The PKD domain of mouse low-density lipoprotein receptor-related protein 11 poses a problem of mixed chemistry. The site is built largely from β-strands, with hydrophobic side chains lying among charged and polar ones, so an antibody has to cover the greasy patches without burying their polar neighbours unpartnered.

Target sequence: PVSKAGKDVVLHLPTDGVVLDGRESSDDHAIVLYEWTLQQGDPSSVDMKVPQPGTLRLSRLKEGAYIFQLTVTDSVGQRSSDNVSVTVLPRPYST

Starting antibody Fv: VH: QVQLVQSGAEVKKPGASVKVSCKAFGYTFTEYLNHWVRQAPGQGLEWVGWINPYNADINYAQKFQGRVTMTRDTSISTAYMELSRLRSDDTAVYYCARGDSIILGMDIWGQGTMVTVSS VL: DIQMTQSPSSVSASVGDRVTIACRASESVERRLNWYQQRPGKAPQLLIYAASNLQSGVPSRFSGSGSGTDFTLTINSLQPEDFATYYCQQSIGLSTTFGGGTKLEIK

The predicted pose of the binder on its target:
Amino acid sequence: PVSKAGKDVVLHLPTDGVVLDGRESSDDHAIVLYEWTLQQGDPSSVDMKVPQPGTLRLSRLKEGAYIFQLTVTDSVGQRSSDNVSVTVLPRPYST
Amino acid sequence: QVQLVQSGAEVKKPGASVKVSCKAFGYTFTEYLNHWVRQAPGQGLEWVGWINPYNADINYAQKFQGRVTMTRDTSISTAYMELSRLRSDDTAVYYCARGDSIILGMDIWGQGTMVTVSS
Amino acid sequence: DIQMTQSPSSVSASVGDRVTIACRASESVERRLNWYQQRPGKAPQLLIYAASNLQSGVPSRFSGSGSGTDFTLTINSLQPEDFATYYCQQSIGLSTTFGGGTKLEIK
Repeated sequence: PVSKAGKDVVLHLPTDGVVLDGRESSDDHAIVLYEWTLQQGDPSSVDMKVPQPGTLRLSRLKEGAYIFQLTVTDSVGQRSSDNVSVTVLPRPYST
Repeated sequence: QVQLVQSGAEVKKPGASVKVSCKAFGYTFTEYLNHWVRQAPGQGLEWVGWINPYNADINYAQKFQGRVTMTRDTSISTAYMELSRLRSDDTAVYYCARGDSIILGMDIWGQGTMVTVSS
Repeated sequence: DIQMTQSPSSVSASVGDRVTIACRASESVERRLNWYQQRPGKAPQLLIYAASNLQSGVPSRFSGSGSGTDFTLTINSLQPEDFATYYCQQSIGLSTTFGGGTKLEIK
């Protein structure tokens, strides 16, 4: 399989949510498992949900940098991983 | 309020089948894998398989391939495990558990269903 | 299948002790290793996921460490309610495997 976690994302607060889409991942043996893991960043500072296989909904993100990994597994047990970064920046102007 | 509620205890004879239900409450049923794990009296945990309620994809442990069928009904948020050609060493508590692809493990477990297989 | 070997199979300890339980995988499972606590007569409960992350509501006296093939669960300052059987579980790939369990008995 070839994992494709999507393009890196930059968000500016107050925007604190995004959906990562790994459904462009491909294989010659049908992908049967998509797994999203947090590789870098504070796990307590983000809500993660999988509304459907291959997608990851992030919400309540805090300012900072996160790296998420998509690992896909095909029907014969072969795996591939790809990373995507999500950077959350403070509001572009201050008081 | 997030919970899994399983059907009641079953007594079966060798050669019969049993179907255990597992109803989800307080969360979106299709967003998590539904695992089945059994535990024979005095023994450790043994994984039986999972079903993805979103699309009905399944993966069974090799030991149960050919004897287990996992299904679900998304309209009532319920998963089912059916085990056929029962034998006495299938006597166990059968648990359902919620898992996900974000490797949180099996974070919500049902109360267990005792299945007794005796002649 | 990936074999998960726990040691020791049982341990006796006193309230206040530090207890360490080991789990070894037959091949690398990366950090995809979970720990469960099962009290007598109850369903298992998730303690640790991804080798070292505490599940919500789990006391800070529990900790996990390791990666690859060797993992440990540590209980600092053992409490009476920690009397239970502990299982490790690998979750790499399509299938999953539990260790054989470690029964923790309070002296």

Residues are numbered sequentially along each chain, not by an antibody scheme. All structures are computed, and so is every verdict on whether a swap strengthens, weakens or maintains binding; nothing is measured. Each round starts from the best design so far, the incumbent.

## Round 1: light-chain 94

Light-chain Leu94→His replaces a leucine that rests against target Val32, Leu33, Thr73 and Gly77. Predicted binding is sharply reduced, and no reliable pose emerges. A polar ring probably suits this mostly apolar patch poorly.

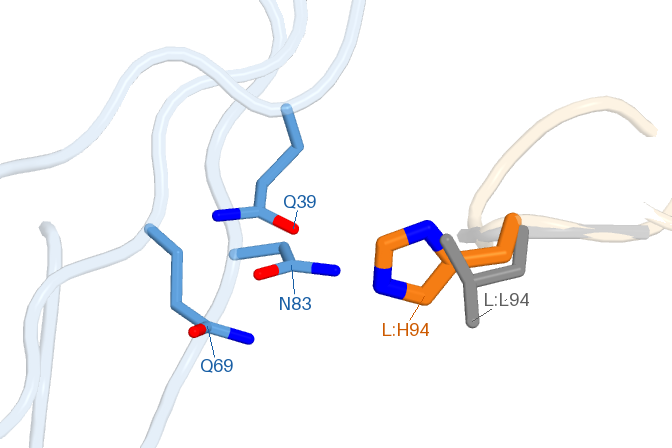
Light-chain Leu94→His, with the old binder laid onto the new pose: old side chain gray, new one orange, and target Gln39, Gln69 and Asn83 blue. Throughout, dashed lines are the polar contacts of just the one model drawn; some don't hold up in repeat predictions, and the text doesn't count them.

## Round 2: heavy-chain 102

Heavy-chain Ile102→Met alters CDR-H3 where it meets target Met48, Lys49, Val50 and Leu56. The variant comes out far behind in the prediction, with no trustworthy placement on the target. Both residues are hydrophobic, so methionine's extra length may be the trouble.

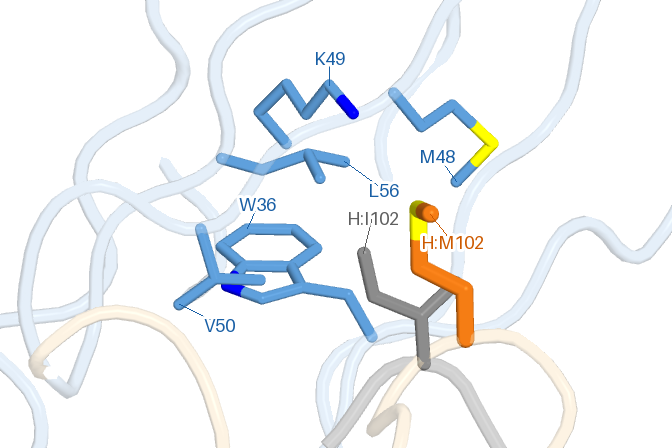
Heavy-chain Ile102→Met beside target Trp36, Met48, Lys49, Val50 and Leu56.

## Round 3: heavy-chain 101

Heavy-chain Ser101→Phe changes a residue whose backbone hydrogen-bonds to that of target Trp36. The modelled interaction gets stronger, and this becomes the incumbent. The hydrogen bond stays while the ring settles against target Leu33 and Val50, presumably burying hydrophobic surface that serine leaves open.

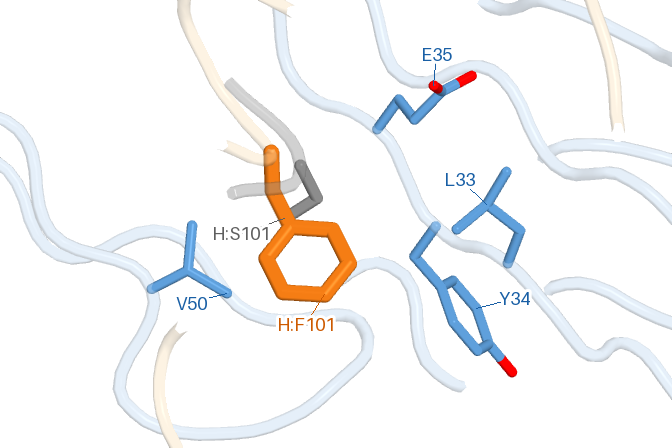
Heavy-chain Ser101→Phe beside target Leu33, Tyr34, Glu35 and Val50.

## Round 4: light-chain 32 and 94

Light-chain Arg32→Ile and Leu94→Lys come together. The arginine forms a salt bridge with target Glu35 and a hydrogen bond to target Thr71, though it lies near the like-charged target Arg79; the leucine covers the patch around target Val32. The pair is expected to hurt badly, and the pose becomes uncertain. Losing the salt bridge or putting charge on an apolar patch could each be responsible.

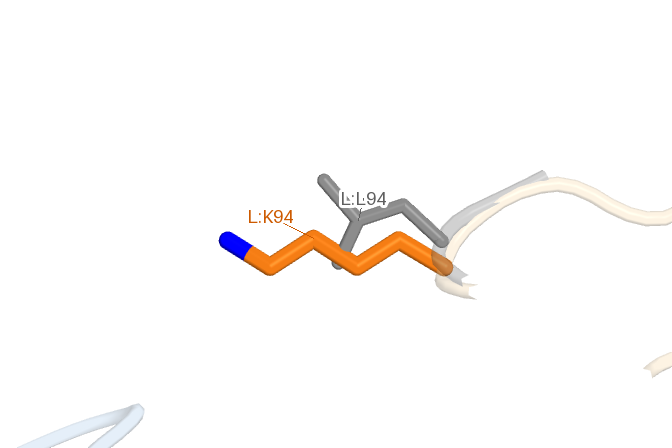
Light-chain Leu94→Lys, with the old binder laid onto the new pose.

## Round 5: heavy-chain 102

Heavy-chain Ile102→Ala trims the side chain lying on target Met48, Lys49, Val50 and Leu56. Predicted binding is essentially unchanged, and the incumbent stays. Of those partners alanine reaches only Met48, suggesting that isoleucine's wider contacts add little.

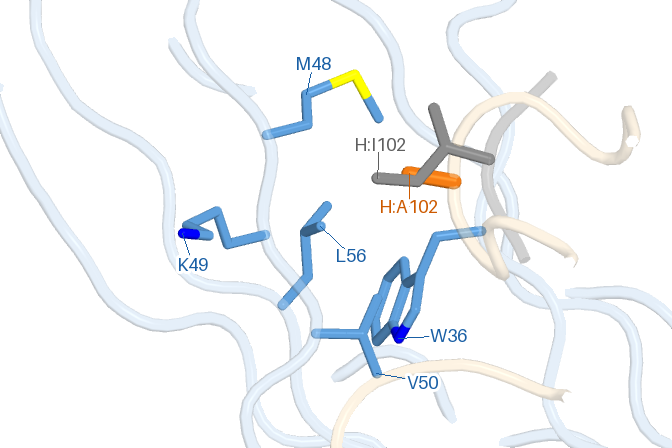
Heavy-chain Ile102→Ala beside target Trp36, Met48, Lys49, Val50 and Leu56.

## Round 6: heavy-chain 54

Heavy-chain Tyr54→Thr removes a CDR-H2 ring that leans on target Gln52 and Pro53. The modelled interaction gets much weaker, with no dependable pose. Aromatic rings pack well against proline, and threonine is probably too small to substitute.

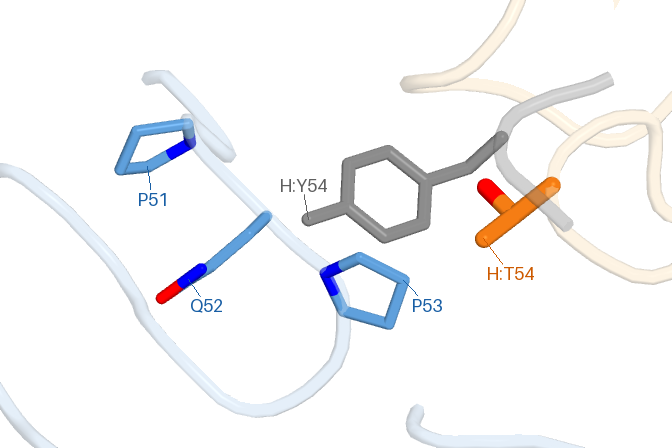
Heavy-chain Tyr54→Thr beside target Pro51, Gln52 and Pro53.

## Round 7: light-chain 53 and 92

Light-chain Asn53→Arg changes a CDR-L2 residue with no consistent target contact, while light-chain Ile92→Leu changes one that lies against target Arg79. The pair comes out ahead in the prediction, and both swaps are carried forward.

The new arginine hydrogen-bonds to the backbone of target Leu38, and the leucine keeps isoleucine's partner. Target Arg79 loses its salt bridge to light-chain Glu30, but is also no longer close to the positive light-chain Arg32. The added hydrogen bond or the eased repulsion may help, though neither swap can be credited alone.

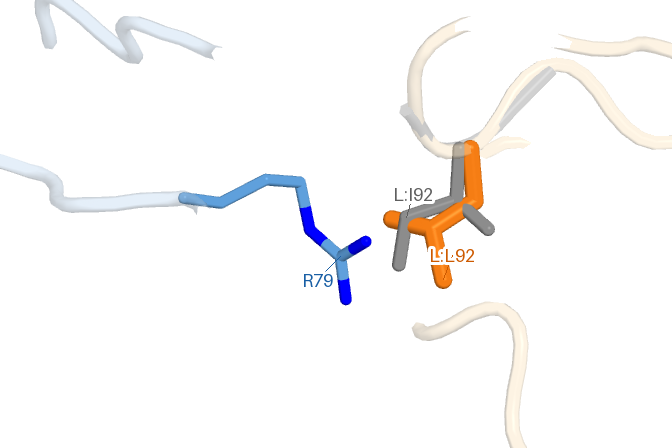
Light-chain Ile92→Leu beside target Arg79.

## Round 8: heavy-chain 50 and 101

Heavy-chain Trp50→Tyr accompanies heavy-chain Phe101→Met. The tryptophan grazes target Val32 and Leu33, and the phenylalanine covers target Leu33 and Val50. Predicted binding is reduced.

The tyrosine only brushes target Leu33, while methionine keeps target Val50 but loses Leu33 and the backbone bond to Trp36. Neighbouring CDR-H3 packing thins too. These losses seem to outweigh new polar contacts from CDR-H1 and CDR-H2, although the two swaps cannot be separated.

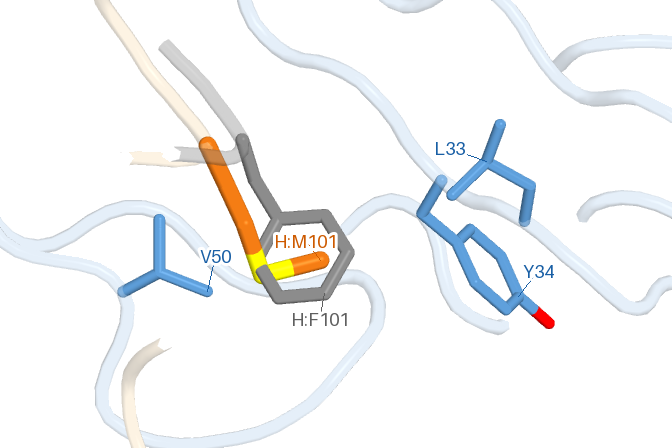
Heavy-chain Phe101→Met beside target Leu33, Tyr34 and Val50.

## Round 9: heavy-chain 104 and light-chain 93

Heavy-chain Leu104→Asn replaces a residue sitting on target Glu35 and Thr37, and light-chain Gly93→Leu enlarges one that skims target Leu33, Thr73 and Arg79. The design falls far behind in the prediction and cannot be placed reliably. Lost hydrophobic packing, crowding where the glycine sat, or both could explain it.

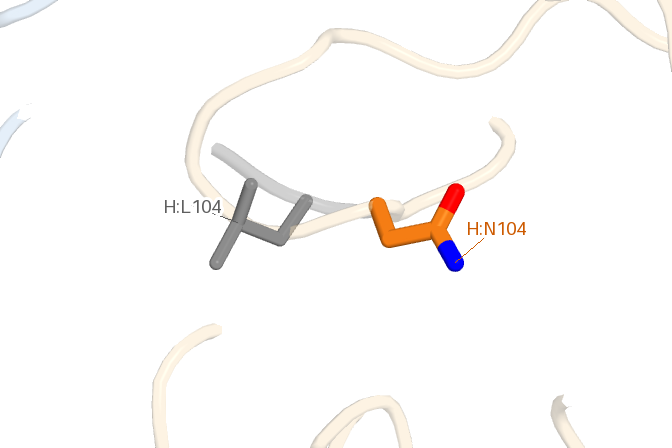
Heavy-chain Leu104→Asn, with the old binder laid onto the new pose.

## Round 10: heavy-chain 101

Heavy-chain Phe101→Tyr adds a hydroxyl to the ring over target Leu33 and Val50. This is expected to hurt. The ring's contacts and the backbone bond persist, so they do not explain the result. Elsewhere some packing is lost and some polar contacts appear, perhaps because accommodating the hydroxyl shifts the fit.

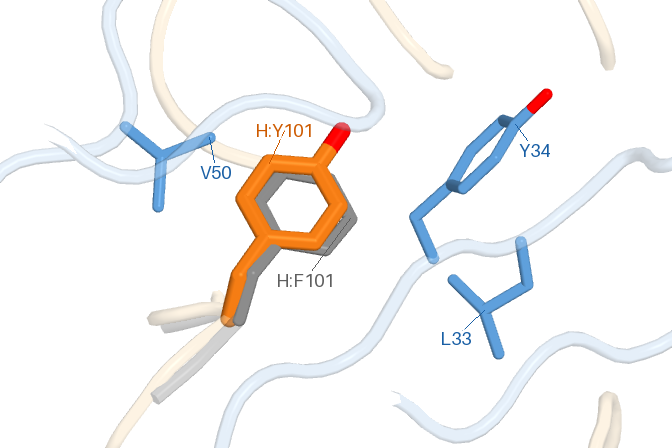
Heavy-chain Phe101→Tyr beside target Leu33, Tyr34 and Val50.

## Round 11: heavy-chain 31 and light-chain 32

Heavy-chain Glu31→Tyr changes a residue resting on target Val50 and Pro51, and light-chain Arg32→Gln changes the partner of target Glu35 and Thr71. Predicted binding drops steeply, leaving no credible pose. Glutamine cannot form the salt bridge and tyrosine may be too bulky, but their shares of the loss are unknown.

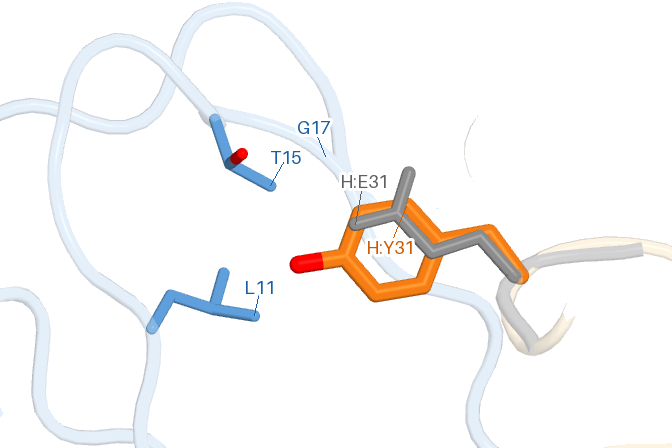
Heavy-chain Glu31→Tyr, with the old binder laid onto the new pose and target Leu11, Thr15 and Gly17 drawn.

## Round 12: heavy-chain 52

Heavy-chain Asn52→Phe puts a ring where asparagine only just reaches target Pro53. The modelled interaction becomes far weaker, and the pose is unresolved. So slight a contact hardly explains this; the ring may crowd the target loop or distort CDR-H2.

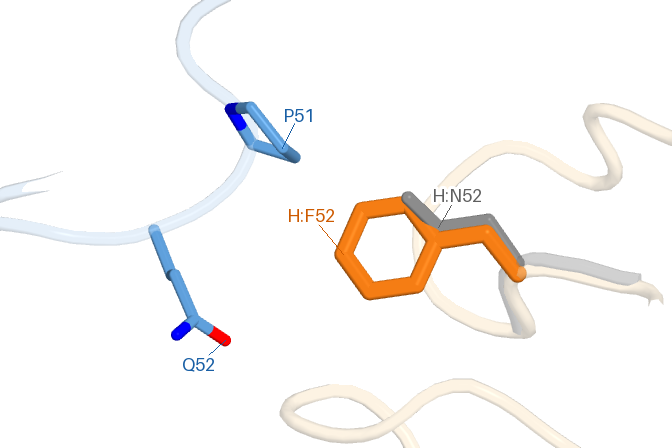
Heavy-chain Asn52→Phe, with the old binder laid onto the new pose and target Pro51 and Gln52 drawn.

## Round 13: heavy-chain 54

Heavy-chain Tyr54→Thr again takes the ring off target Gln52 and Pro53, now with the round 7 swaps present. It comes out behind in the prediction, less severely than before. This time a pose holds, with threonine touching only target Pro53, which supports the idea that the ring's breadth matters.

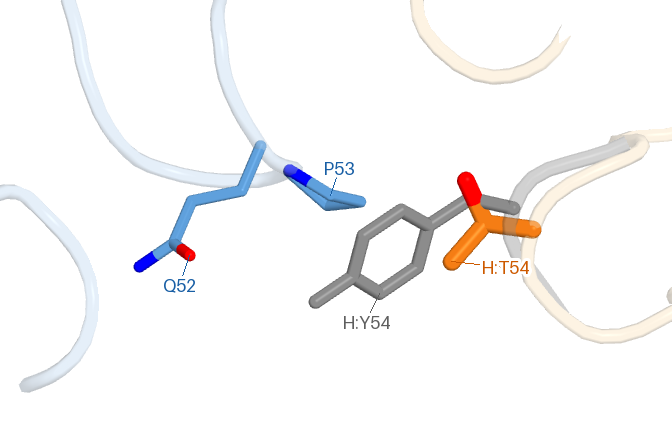
Heavy-chain Tyr54→Thr beside target Gln52 and Pro53.

## Round 14: heavy-chain 55 and 102

Heavy-chain Asn55→Asp adds charge at a position with no regular target partner, while heavy-chain Ile102→Thr puts a polar residue in place of the one on target Met48, Lys49, Val50 and Leu56. Predicted binding is greatly reduced.

The antibody sits differently, with aspartate salt-bridging to target Lys49 and Arg57. Threonine meets target Val19, Asp21 and Thr55 and hydrogen-bonds to target Arg23. Either swap might drive the move, and the new polar contacts apparently fail to compensate for it.

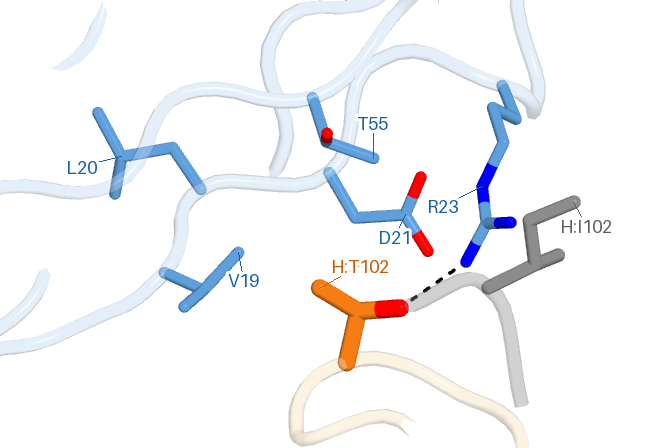
Heavy-chain Ile102→Thr, with the old binder laid onto the new pose and target Val19, Leu20, Asp21, Arg23 and Thr55 drawn.

## Round 15: heavy-chain 102

Heavy-chain Ile102→Val removes one carbon from the side chain on target Met48, Lys49, Val50 and Leu56. The prediction puts it about level with the incumbent, which stays. Like alanine, valine retains only target Met48, so a compact apolar residue seems sufficient.

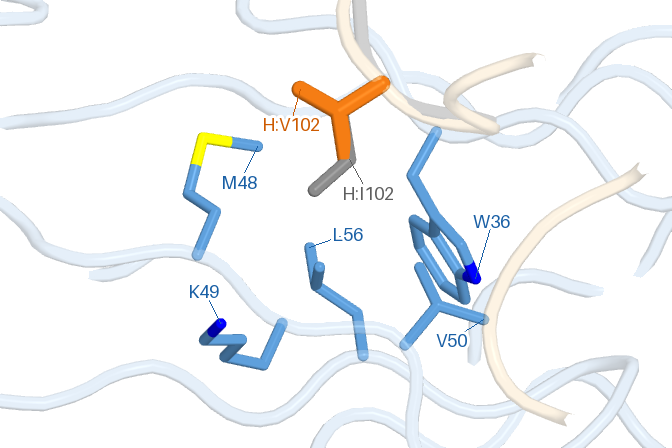
Heavy-chain Ile102→Val beside target Trp36, Met48, Lys49, Val50 and Leu56.

## Round 16: heavy-chain 102

Heavy-chain Ile102→Tyr brings an aromatic ring to that same patch. The modelled interaction weakens. Tyrosine lies against target Met48 and hydrogen-bonds to its backbone, giving up the other partners. Alanine and valine shed those without evident cost, so excess size is the likelier cause, as with methionine.

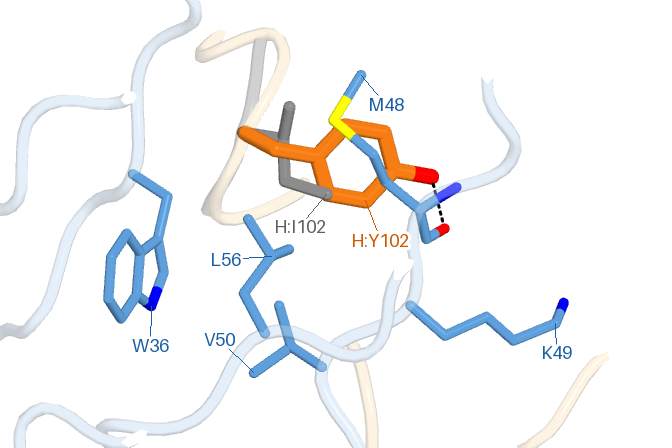
Heavy-chain Ile102→Tyr beside target Trp36, Met48, Lys49, Val50 and Leu56.

## Round 17: light-chain 32

Light-chain Arg32→His changes the partner of target Glu35 and Thr71, this time on its own. Predicted binding is reduced. Histidine makes no lasting target contact, probably because it is shorter and mostly neutral. The salt bridge from light-chain Glu30 to target Arg79 returns but does not appear to make up the loss.

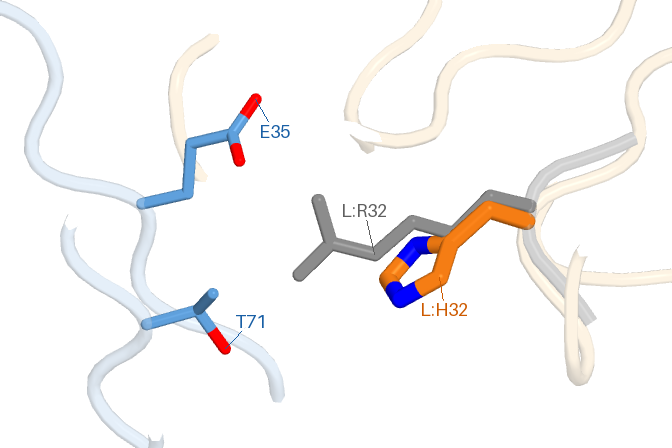
Light-chain Arg32→His beside target Glu35 and Thr71.

## Round 18: heavy-chain 54 and 101

Heavy-chain Tyr54→Phe removes the hydroxyl from the ring on target Gln52 and Pro53, and heavy-chain Phe101→Val shrinks the residue on target Leu33 and Val50. Predicted binding is about the same, so neither is adopted.

The new phenylalanine keeps tyrosine's partners, while valine touches target Glu35 and Val50 and preserves the backbone bond to target Trp36. Both swaps look tolerable, although opposing effects could be cancelling.

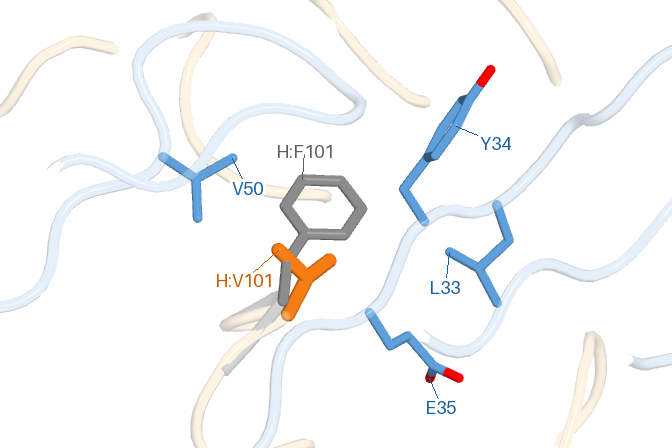
Heavy-chain Phe101→Val beside target Leu33, Tyr34, Glu35 and Val50.

## Round 19: heavy-chain 57

Heavy-chain Asp57→Ile replaces a CDR-H2 carboxylate in glancing contact with target Val32. Predicted binding is improved, and the swap is kept. Isoleucine packs against that valine, plausibly extending the hydrophobic cover while removing a charge from its edge.

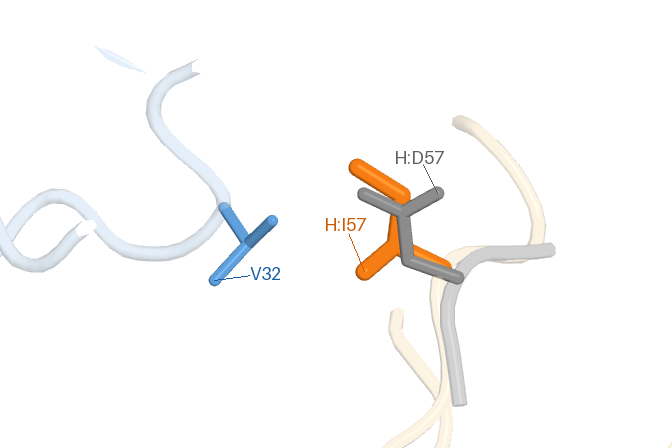
Heavy-chain Asp57→Ile beside target Val32.

## The resulting design

The best design overall is that of round 19, which carries heavy-chain Asp57→Ile and Ser101→Phe with light-chain Asn53→Arg and Ile92→Leu. It comes out far ahead of the start in the prediction, and its interface is modelled with moderate confidence.

Final sequence: VH: QVQLVQSGAEVKKPGASVKVSCKAFGYTFTEYLNHWVRQAPGQGLEWVGWINPYNAIINYAQKFQGRVTMTRDTSISTAYMELSRLRSDDTAVYYCARGDFIILGMDIWGQGTMVTVSS VL: DIQMTQSPSSVSASVGDRVTIACRASESVERRLNWYQQRPGKAPQLLIYAASRLQSGVPSRFSGSGSGTDFTLTINSLQPEDFATYYCQQSLGLSTTFGGGTKLEIK

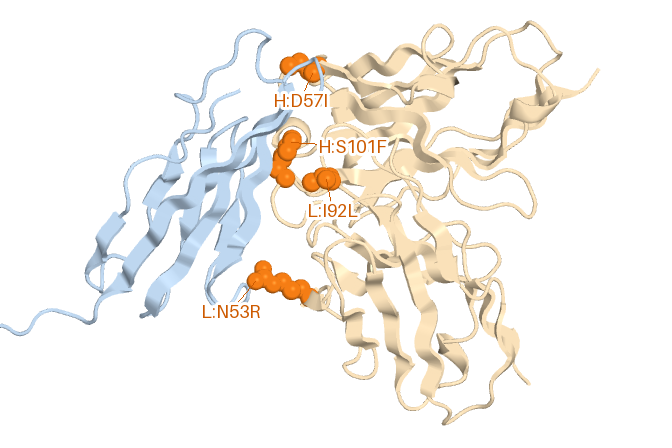
The whole final complex, with the target pale blue, the binder pale orange and side chains that differ from the start as orange spheres.

## What this target wants

The predictions favor hydrophobic cover over target Val32, Leu33 and Val50, supplied by heavy-chain Ile57 and Phe101 and light-chain Leu94, with heavy-chain 101 keeping its backbone bond to target Trp36. They also favor an aromatic ring at heavy-chain 54 against target Gln52 and Pro53, and a compact apolar residue at heavy-chain 102, where isoleucine, valine and alanine fare alike.

The best-supported polar contact is light-chain Arg32 reaching target Glu35 and Thr71. Light-chain Arg53 and Leu92 are favored as a pair, though in the final model that arginine rests on target Pro43, so its earlier hydrogen bond may be incidental.

The predictions argue against methionine or tyrosine at heavy-chain 102, tyrosine at heavy-chain 101, threonine at heavy-chain 54, phenylalanine at heavy-chain 52, and histidine at light-chain 32 or 94. Heavy-chain Glu31 and Leu104 and light-chain Gly93 are prudent to keep, though they are tested only in paired swaps. Across this site, an extra salt bridge or hydrogen bond is not expected to repay a disturbed fit.